User: An exposed loop valine, with acidic residues close by, marks this site on a barstar family protein from Gammaproteobacteria. The binder is an antibody Fv, numbered sequentially along each chain.

Target: MNKYTIDCVDFETELDFWNGYLAIVEPDGSEFFGKNLDAFWDALSAGGPGYPGDESSVIEVVNTETIRRFRDGNFYRALIKVAEDLNSEPFSSVRLVIR

Starting design: VH: EVQLQESGPSLVKPSQTLSLTCSVTGDSSRKVVWSWIRKFPGNKLEYMGYIFKSGDTYYHPSLKSRISITRDTSKNQYYLQLNSVTTEDTATYYCASGPLPVWGAGTTVTVSS VL: DIVLTQSPATLSVTPGDSVSLSCRASQSVRRMLHWYQQKSHESPRLLIKYANVLVSGIPSRFSGSGSGTDFTLSINSVETEDFGMYFCQQAYNNIRTFGGGTKLEIK

In silico complex, binder last:
């Protein structure tokens, strides 16, 4: 079980979020990761580029006040949706926890 | 653009409380995190803590018992309080905006009898 | 605490030289490592984020590399405006430790 914490305190843009994810998780296929929400869903749910690896992973996202402004709140809502959808998958190897 | 200006005493006696103000001007609408950082003689930097616009704080563990960071959003000001200072608290104090830090010019505080 | 050790403490070079500055962490910080420049009488300026991401507006002669515990800031062909202090900072945890700095000075 791998545990990762993505601390959003320094994030000004969506690109900061993606680069922070890549910097902390160091996933396979990072150079092919699309750096968007669809790519993130694909990586976490289906093992696409940016996938955290074969071991089960918990990814915790904290200090999210900084990212709540992205897309007038829709970015944060989409992250919540991804977390909820992952939780509803039987035998999902990845959990996403948004605080 | 955001401008940050630190203000407060340049000399504080040991055992007193150091109080500094960070005044923020310009367009701060994109900034939600405000930090205090100090630079000691000899160029050592210490990240003291931060405050979110919402009021949530983080403090460096070594300072936790004597530091307070607060804000007044109506004045667009952020405050540092450091209690029970010693000569080892002599430093240049910077406020900074996050998430990508824009640093103020710094204010030098000497702790001396 | 995570300790960041920068070396050398001072690096004396002639403009046009290429240089590498080292930052070593006491434990892995993954790629959560940032580089700052501080010129005399100025506030620090962010150069590199996440070990290797160049900040917009910073000249391309600056680059960063490394992961885990060993990190390098490289300046290809130093210019006279590059002299000053360079600090690494870890953002792996909230303590956000800084290194002790490397002074880049004219030979």

How are changes judged?

Reply: All structures and binding outcomes here are computed predictions, not measurements. Each candidate is compared with the best design so far. Residues marked heavy or light are the binder's; the rest are the target's.

User: Heavy Arg30 hydrogen-bonds through its backbone to Arg69, and light Arg96 salt-bridges Asp10. Is heavy p.Arg30Tyr/light p.Arg96Lys a weaker or stronger partner?

Reply: Neither, by prediction, so the starting design stays. Tyrosine keeps the backbone bond and rests against Arg69, while lysine preserves the salt bridge.

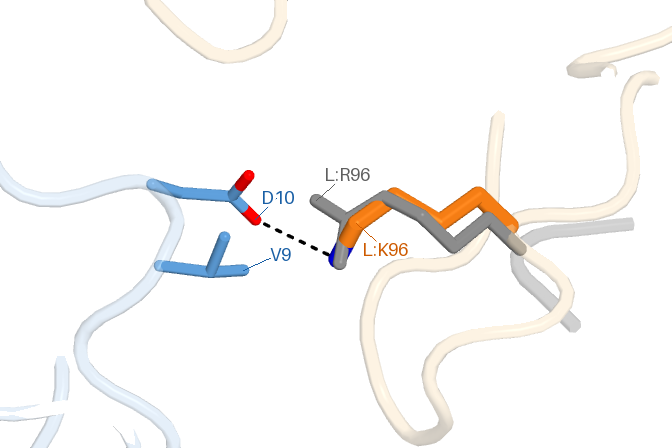
Light p.Arg96Lys near Val9 and Asp10, with the old side chain gray, the new orange and target residues blue. These views use one predicted model apiece and draw its polar contacts as dashes; the discussion ignores those that don't recur across predictions.

User: Heavy Phe52 lies against Val9, Asn63 and Glu65. Evaluate heavy p.Phe52Tyr.

Reply: Predicted affinity falls sharply, and no reliable pose emerges. The added hydroxyl may not fit this snug spot.

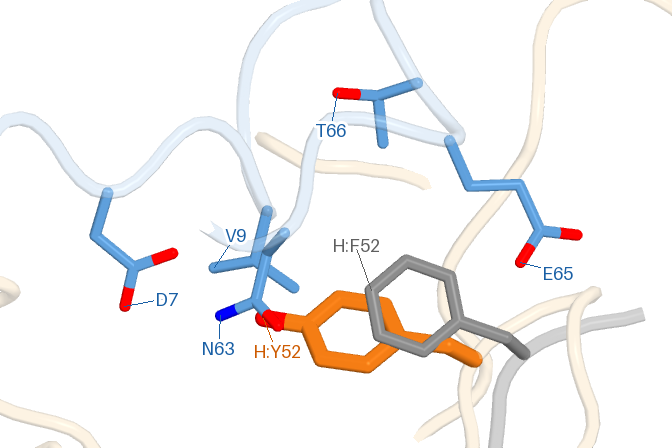
Heavy p.Phe52Tyr overlaid on the earlier pose, near Val9, Asn63 and Glu65.

User: Light Arg31 hydrogen-bonds to the Leu22 and Ala23 backbones; light Val53 grazes Asn19. Is light p.Arg31Lys/p.Val53Leu expected to enhance or reduce affinity?

Reply: It is expected to reduce it. Lysine keeps Ala23 but loses the Leu22 bond, and leucine presses on Asn19. Either change could be responsible.

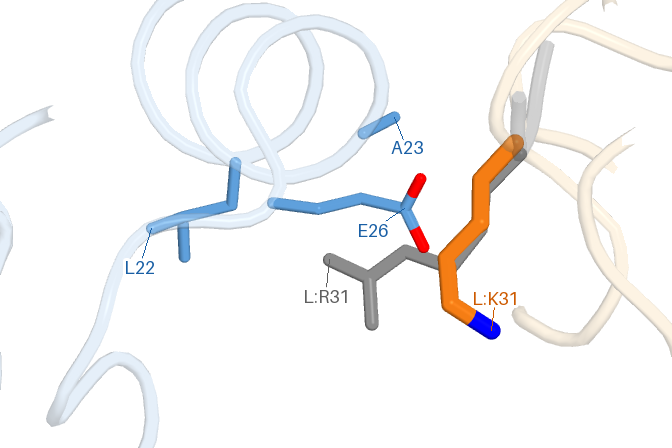
Light p.Arg31Lys beside Leu22, Ala23 and Glu26.

User: Heavy Pro99 sits against Val9 and Asp10. Does heavy p.Pro99Gly bind more weakly or strongly?

Reply: More strongly in the model, making it the best design so far. Heavy Gly99 bonds backbone to backbone with Asp10, and the heavy Leu100 backbone reaches Glu12. Glycine probably frees the loop and supplies the amide hydrogen proline lacks.

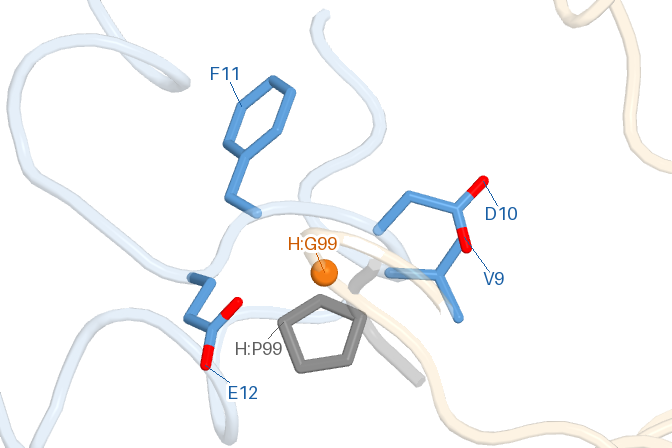
Heavy p.Pro99Gly beside Val9, Asp10 and Glu12.

User: Heavy Tyr50 starts out covering Val9 and hydrogen-bonding to Asn63. What does heavy p.Tyr50Arg do to affinity?

Reply: Computed affinity drops steeply, with no dependable placement. A flexible, charged side chain likely covers valine poorly.

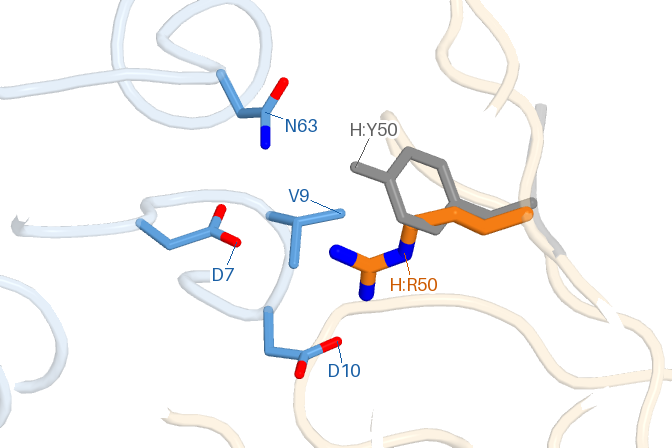
Heavy p.Tyr50Arg overlaid on the earlier pose, near Val9 and Asn63.

User: Heavy Arg30 now only brushes Glu12. Should heavy p.Arg30Ser enhance or reduce affinity?

Reply: Enhancement is expected, and the change is kept. Serine hardly reaches Arg69. The heavy Gly99 backbone switches from Asp10 to Glu12, and heavy Leu100 loses its bond. These contacts don't clearly explain the gain.

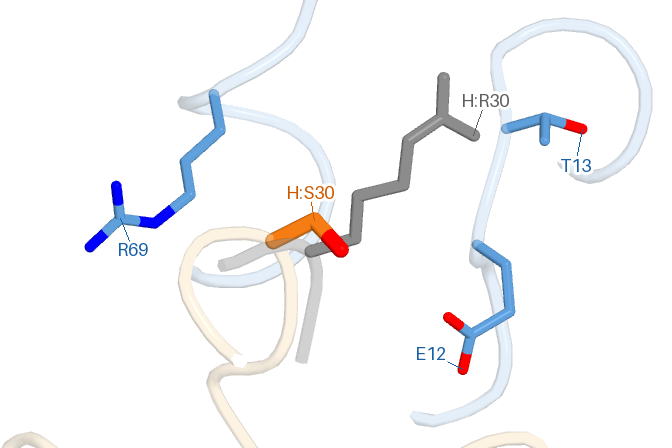
Heavy p.Arg30Ser near Glu12, Thr13 and Arg69.

User: Heavy Gly98 skims Val9, Asp10 and Glu12. Is heavy p.Gly98Ser weaker or stronger?

Reply: The prediction is about level, so glycine stays. Serine remains just as peripheral, though heavy Gly99 loses its Glu12 bond.

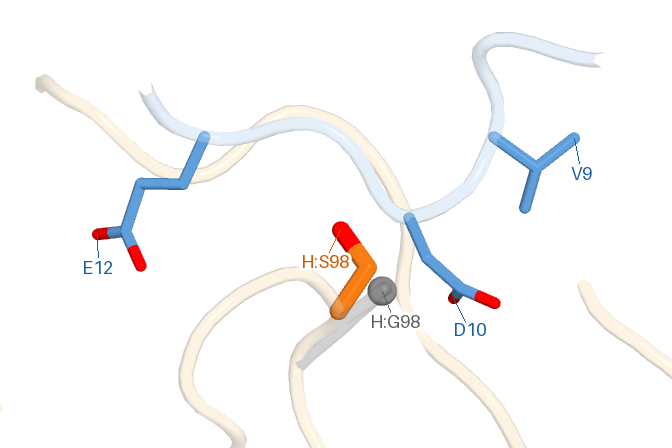
Heavy p.Gly98Ser near Val9, Asp10 and Glu12.

User: Heavy Phe52 spans Val9, Asn63 and Glu65, while light Asn94 grazes Asp7. Evaluate heavy p.Phe52Leu/light p.Asn94Thr.

Reply: No discernible effect on affinity is predicted, and neither is kept. Leucine retains only Glu65, and threonine still grazes Asp7. New packing between heavy Leu100 and Asp10 may compensate.

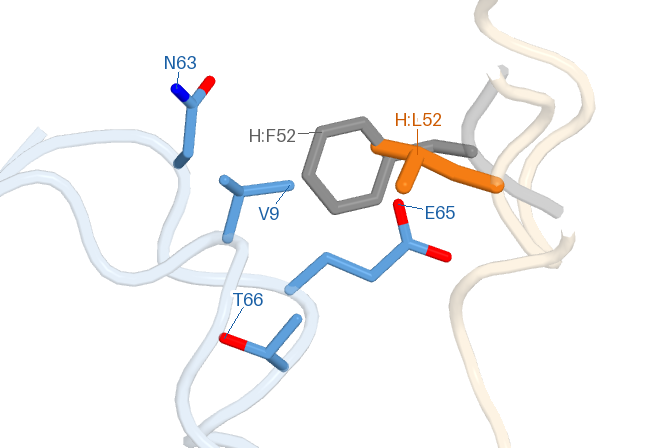
Heavy p.Phe52Leu near Val9, Asn63 and Glu65.

User: Heavy Gly99 bonds to Glu12, and light Tyr92 leans on Ile24. Is heavy p.Gly99Asn/light p.Tyr92Phe likely to help or hurt affinity?

Reply: It is expected to hurt greatly. Asparagine meets Asp10 without the Glu12 bond, and heavy Val32 leaves Glu65. Phenylalanine keeps Ile24, which points toward the lost glycine, though neither change is isolated.

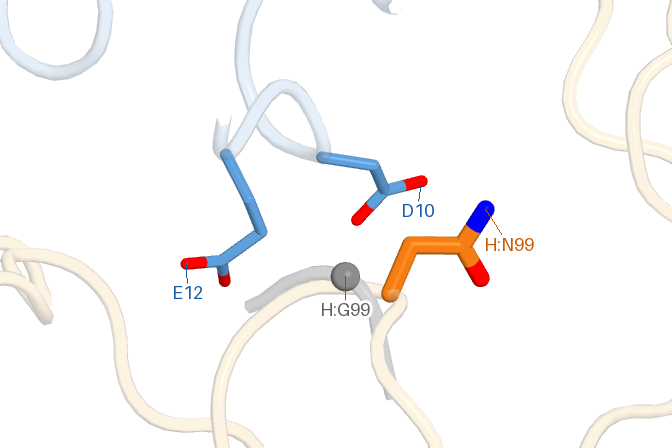
Heavy p.Gly99Asn beside Asp10 and Glu12.

User: Heavy Val33 nestles against Val9. Is heavy p.Val33Arg a weaker or stronger partner?

Reply: Far weaker by prediction, with no convincing pose. Arginine is probably too large for this close nonpolar contact.

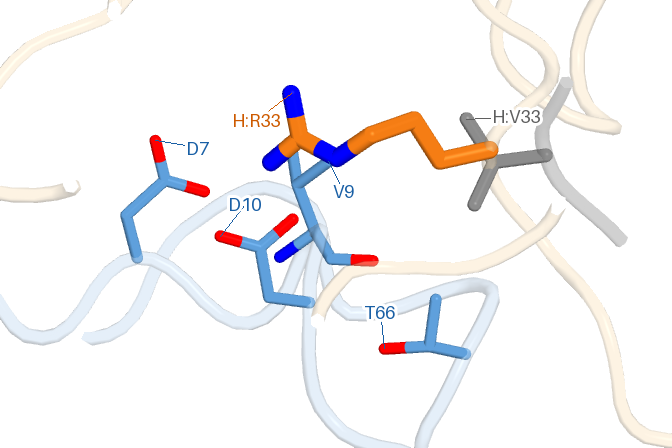
Heavy p.Val33Arg overlaid on the earlier pose, near Asp7, Val9 and Asp10.

User: Heavy Tyr50 covers Val9, and heavy Ser97 scarcely reaches Glu12. How does heavy p.Tyr50Ser/p.Ser97Ile affect affinity?

Reply: Modelled affinity decreases heavily, and the pose is uncertain. Losing the ring would fit the arginine result at heavy position 50, but isoleucine may contribute.

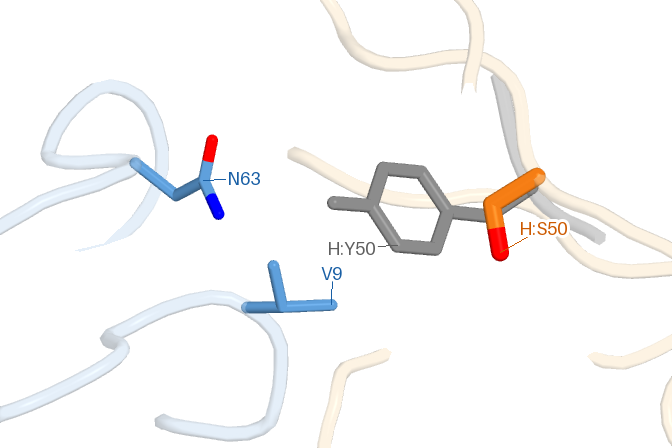
Heavy p.Tyr50Ser overlaid on the earlier pose, near Val9 and Asn63.

User: Heavy Ser54 hydrogen-bonds to Glu65 through both backbone and side chain. Is heavy p.Ser54Lys enhancing or reducing?

Reply: It is expected to be strongly reducing. Lysine ends up at Asp42 and Gly48, forming a salt bridge with the former, and heavy Ser29 loses its backbone bond to Arg69. Glu65 seemingly suits a short hydrogen-bond donor better than a long positive one.

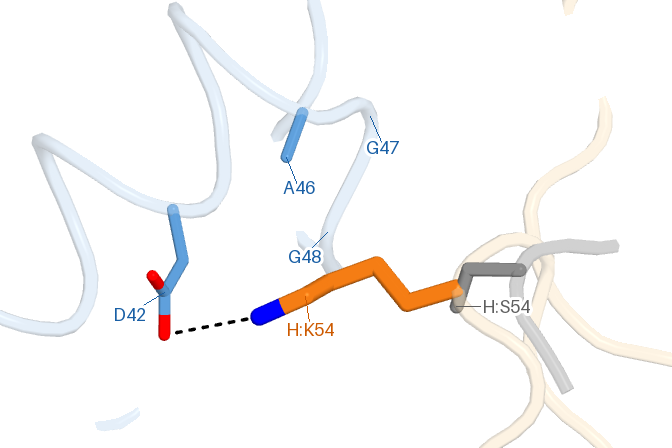
Heavy p.Ser54Lys near Asp42 and Gly48, with the old binder overlaid on the new pose.

User: Light Tyr50 lies across Phe11, Asn19, Gly20 and Ala23. Does light p.Tyr50Leu weaken or strengthen binding?

Reply: Predicted binding is much weaker, with no trustworthy pose. Gly20 leaves a flat patch of helix that probably suits a ring better than a branched side chain.

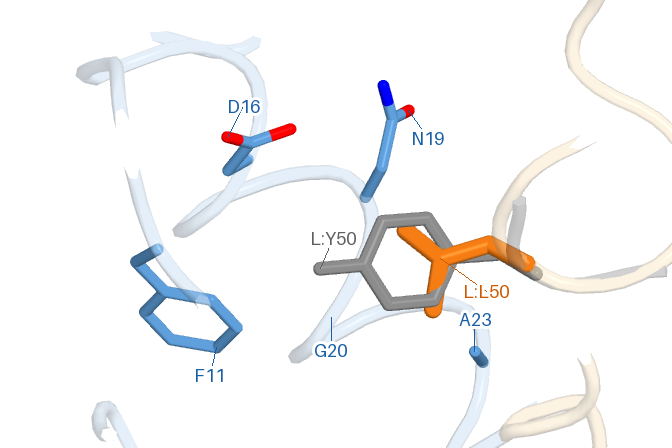
Light p.Tyr50Leu overlaid on the earlier pose, near Phe11, Asn19, Gly20 and Ala23.

User: Evaluate heavy p.Val33Phe, at the valine that touches Val9.

Reply: Computed affinity falls a long way, again without a reliable pose. Phenylalanine is nonpolar yet fares like arginine, suggesting that size is the limit.

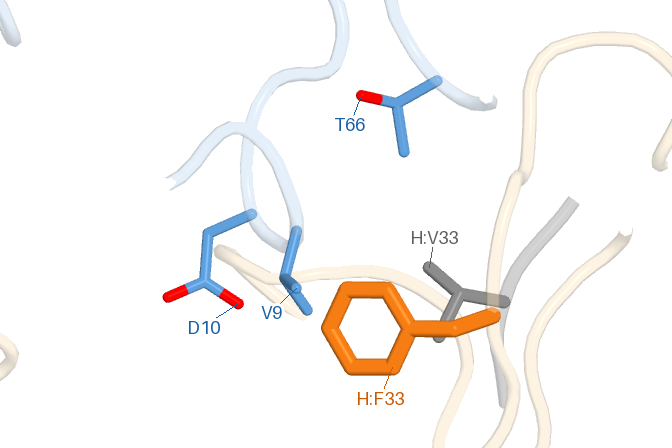
Heavy p.Val33Phe overlaid on the earlier pose, near Val9, Asp10 and Thr66.

User: Would light p.Tyr50Asp, replacing the ring over Gly20 and Ala23, raise or lower affinity?

Reply: A large reduction is expected. The binder adopts a different pose, with aspartate near the similarly charged Glu31. A small acid presumably cannot cover the helix patch.

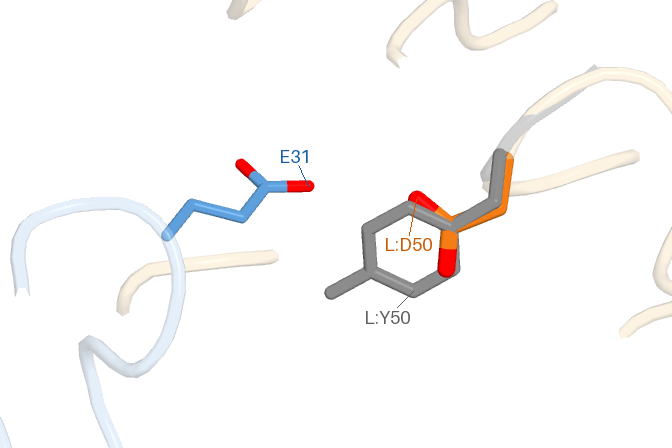
Light p.Tyr50Asp near Glu31, with the old binder overlaid on the new pose.

User: Is light p.Tyr50His, at that same contact, weaker or stronger?

Reply: Weaker in the model, though less so than leucine or aspartate. Histidine keeps Asn19, Gly20 and Ala23 but misses Phe11, and contacts around Glu12 rearrange. A smaller ring seems only a partial substitute.

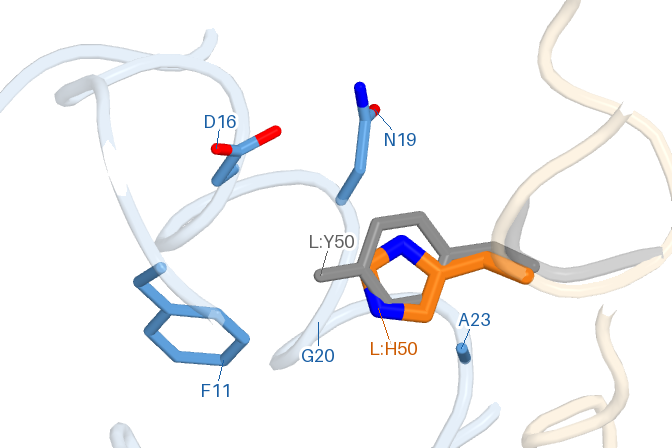
Light p.Tyr50His beside Phe11, Asn19, Gly20 and Ala23.

User: Heavy Pro101 rests on Glu12, and light Arg31 bonds to Leu22 and Ala23. Evaluate heavy p.Pro101Ser/light p.Arg31Lys.

Reply: Predicted affinity increases, and both changes are carried forward. Serine hydrogen-bonds to Glu12, while lysine keeps Ala23, loses Leu22 and touches Glu26. Heavy Ser29 loses its Arg69 bond. The new Glu12 bond plausibly helps, but neither change is tested alone.

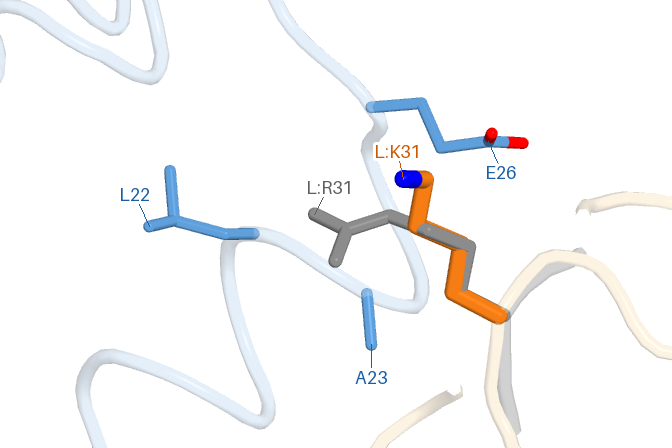
Light p.Arg31Lys beside Leu22, Ala23 and Glu26.

User: Heavy Phe52 contacts Val9, Asn63 and Glu65; heavy Gly99 now just skims Asp10 and Glu12. Is heavy p.Phe52Trp/p.Gly99Asp enhancing or reducing?

Reply: It is expected to be reducing. Tryptophan trades Glu65 for Thr66, and heavy Val32 and Ser54 also lose contacts with Glu65. Aspartate meets Asp10 and Glu12, with Asp16 nearby. Bulk, repulsion or both may be responsible.

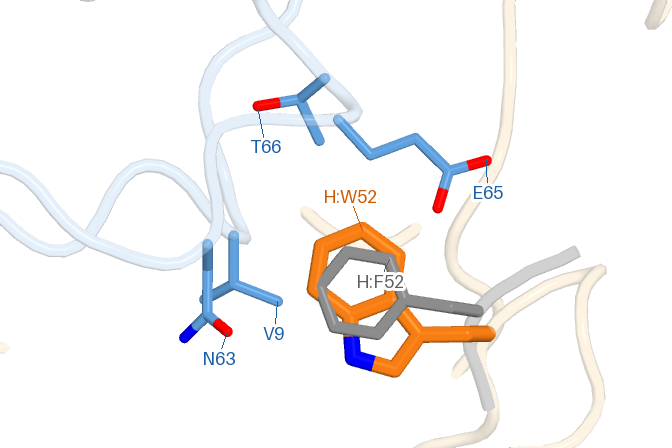
Heavy p.Phe52Trp near Val9, Asn63, Glu65 and Thr66.

User: Which design comes out best?

Reply: The one with heavy p.Arg30Ser/p.Pro99Gly/p.Pro101Ser and light p.Arg31Lys. It is predicted to bind far better than the start, with a confidently modelled interface.

Final design: VH: EVQLQESGPSLVKPSQTLSLTCSVTGDSSSKVVWSWIRKFPGNKLEYMGYIFKSGDTYYHPSLKSRISITRDTSKNQYYLQLNSVTTEDTATYYCASGGLSVWGAGTTVTVSS VL: DIVLTQSPATLSVTPGDSVSLSCRASQSVRKMLHWYQQKSHESPRLLIKYANVLVSGIPSRFSGSGSGTDFTLSINSVETEDFGMYFCQQAYNNIRTFGGGTKLEIK

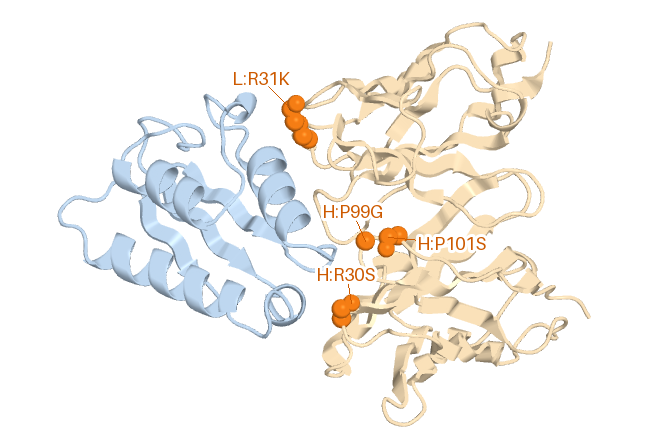
The final complex, target pale blue and binder pale orange, with changed side chains as orange spheres.

User: What does this target want from a binder?

Reply: The predictions favor enclosing Val9 with a small nonpolar residue at heavy 33, tyrosine at heavy 50 and phenylalanine, or possibly leucine, at heavy 52. Glu65 suits serine at heavy 54, and the helix around Gly20 suits tyrosine at light 50.

Near Asp10 and Glu12, they favor glycine at heavy 99 and perhaps a small donor at heavy 101. Serine beats arginine at heavy 30. Salt bridges complete the modelled interface: heavy Lys31 to Glu12, light Arg30 to Glu26, light Lys49 to Asp16 and light Arg96 to Asp10.

They disfavor bulk at heavy 33, tyrosine at heavy 52, replacing either chain's Tyr50, and probably negative charge at heavy 99. Despite the acidic surface, positive charge at heavy 33, 50 or 54 is predicted to weaken binding greatly.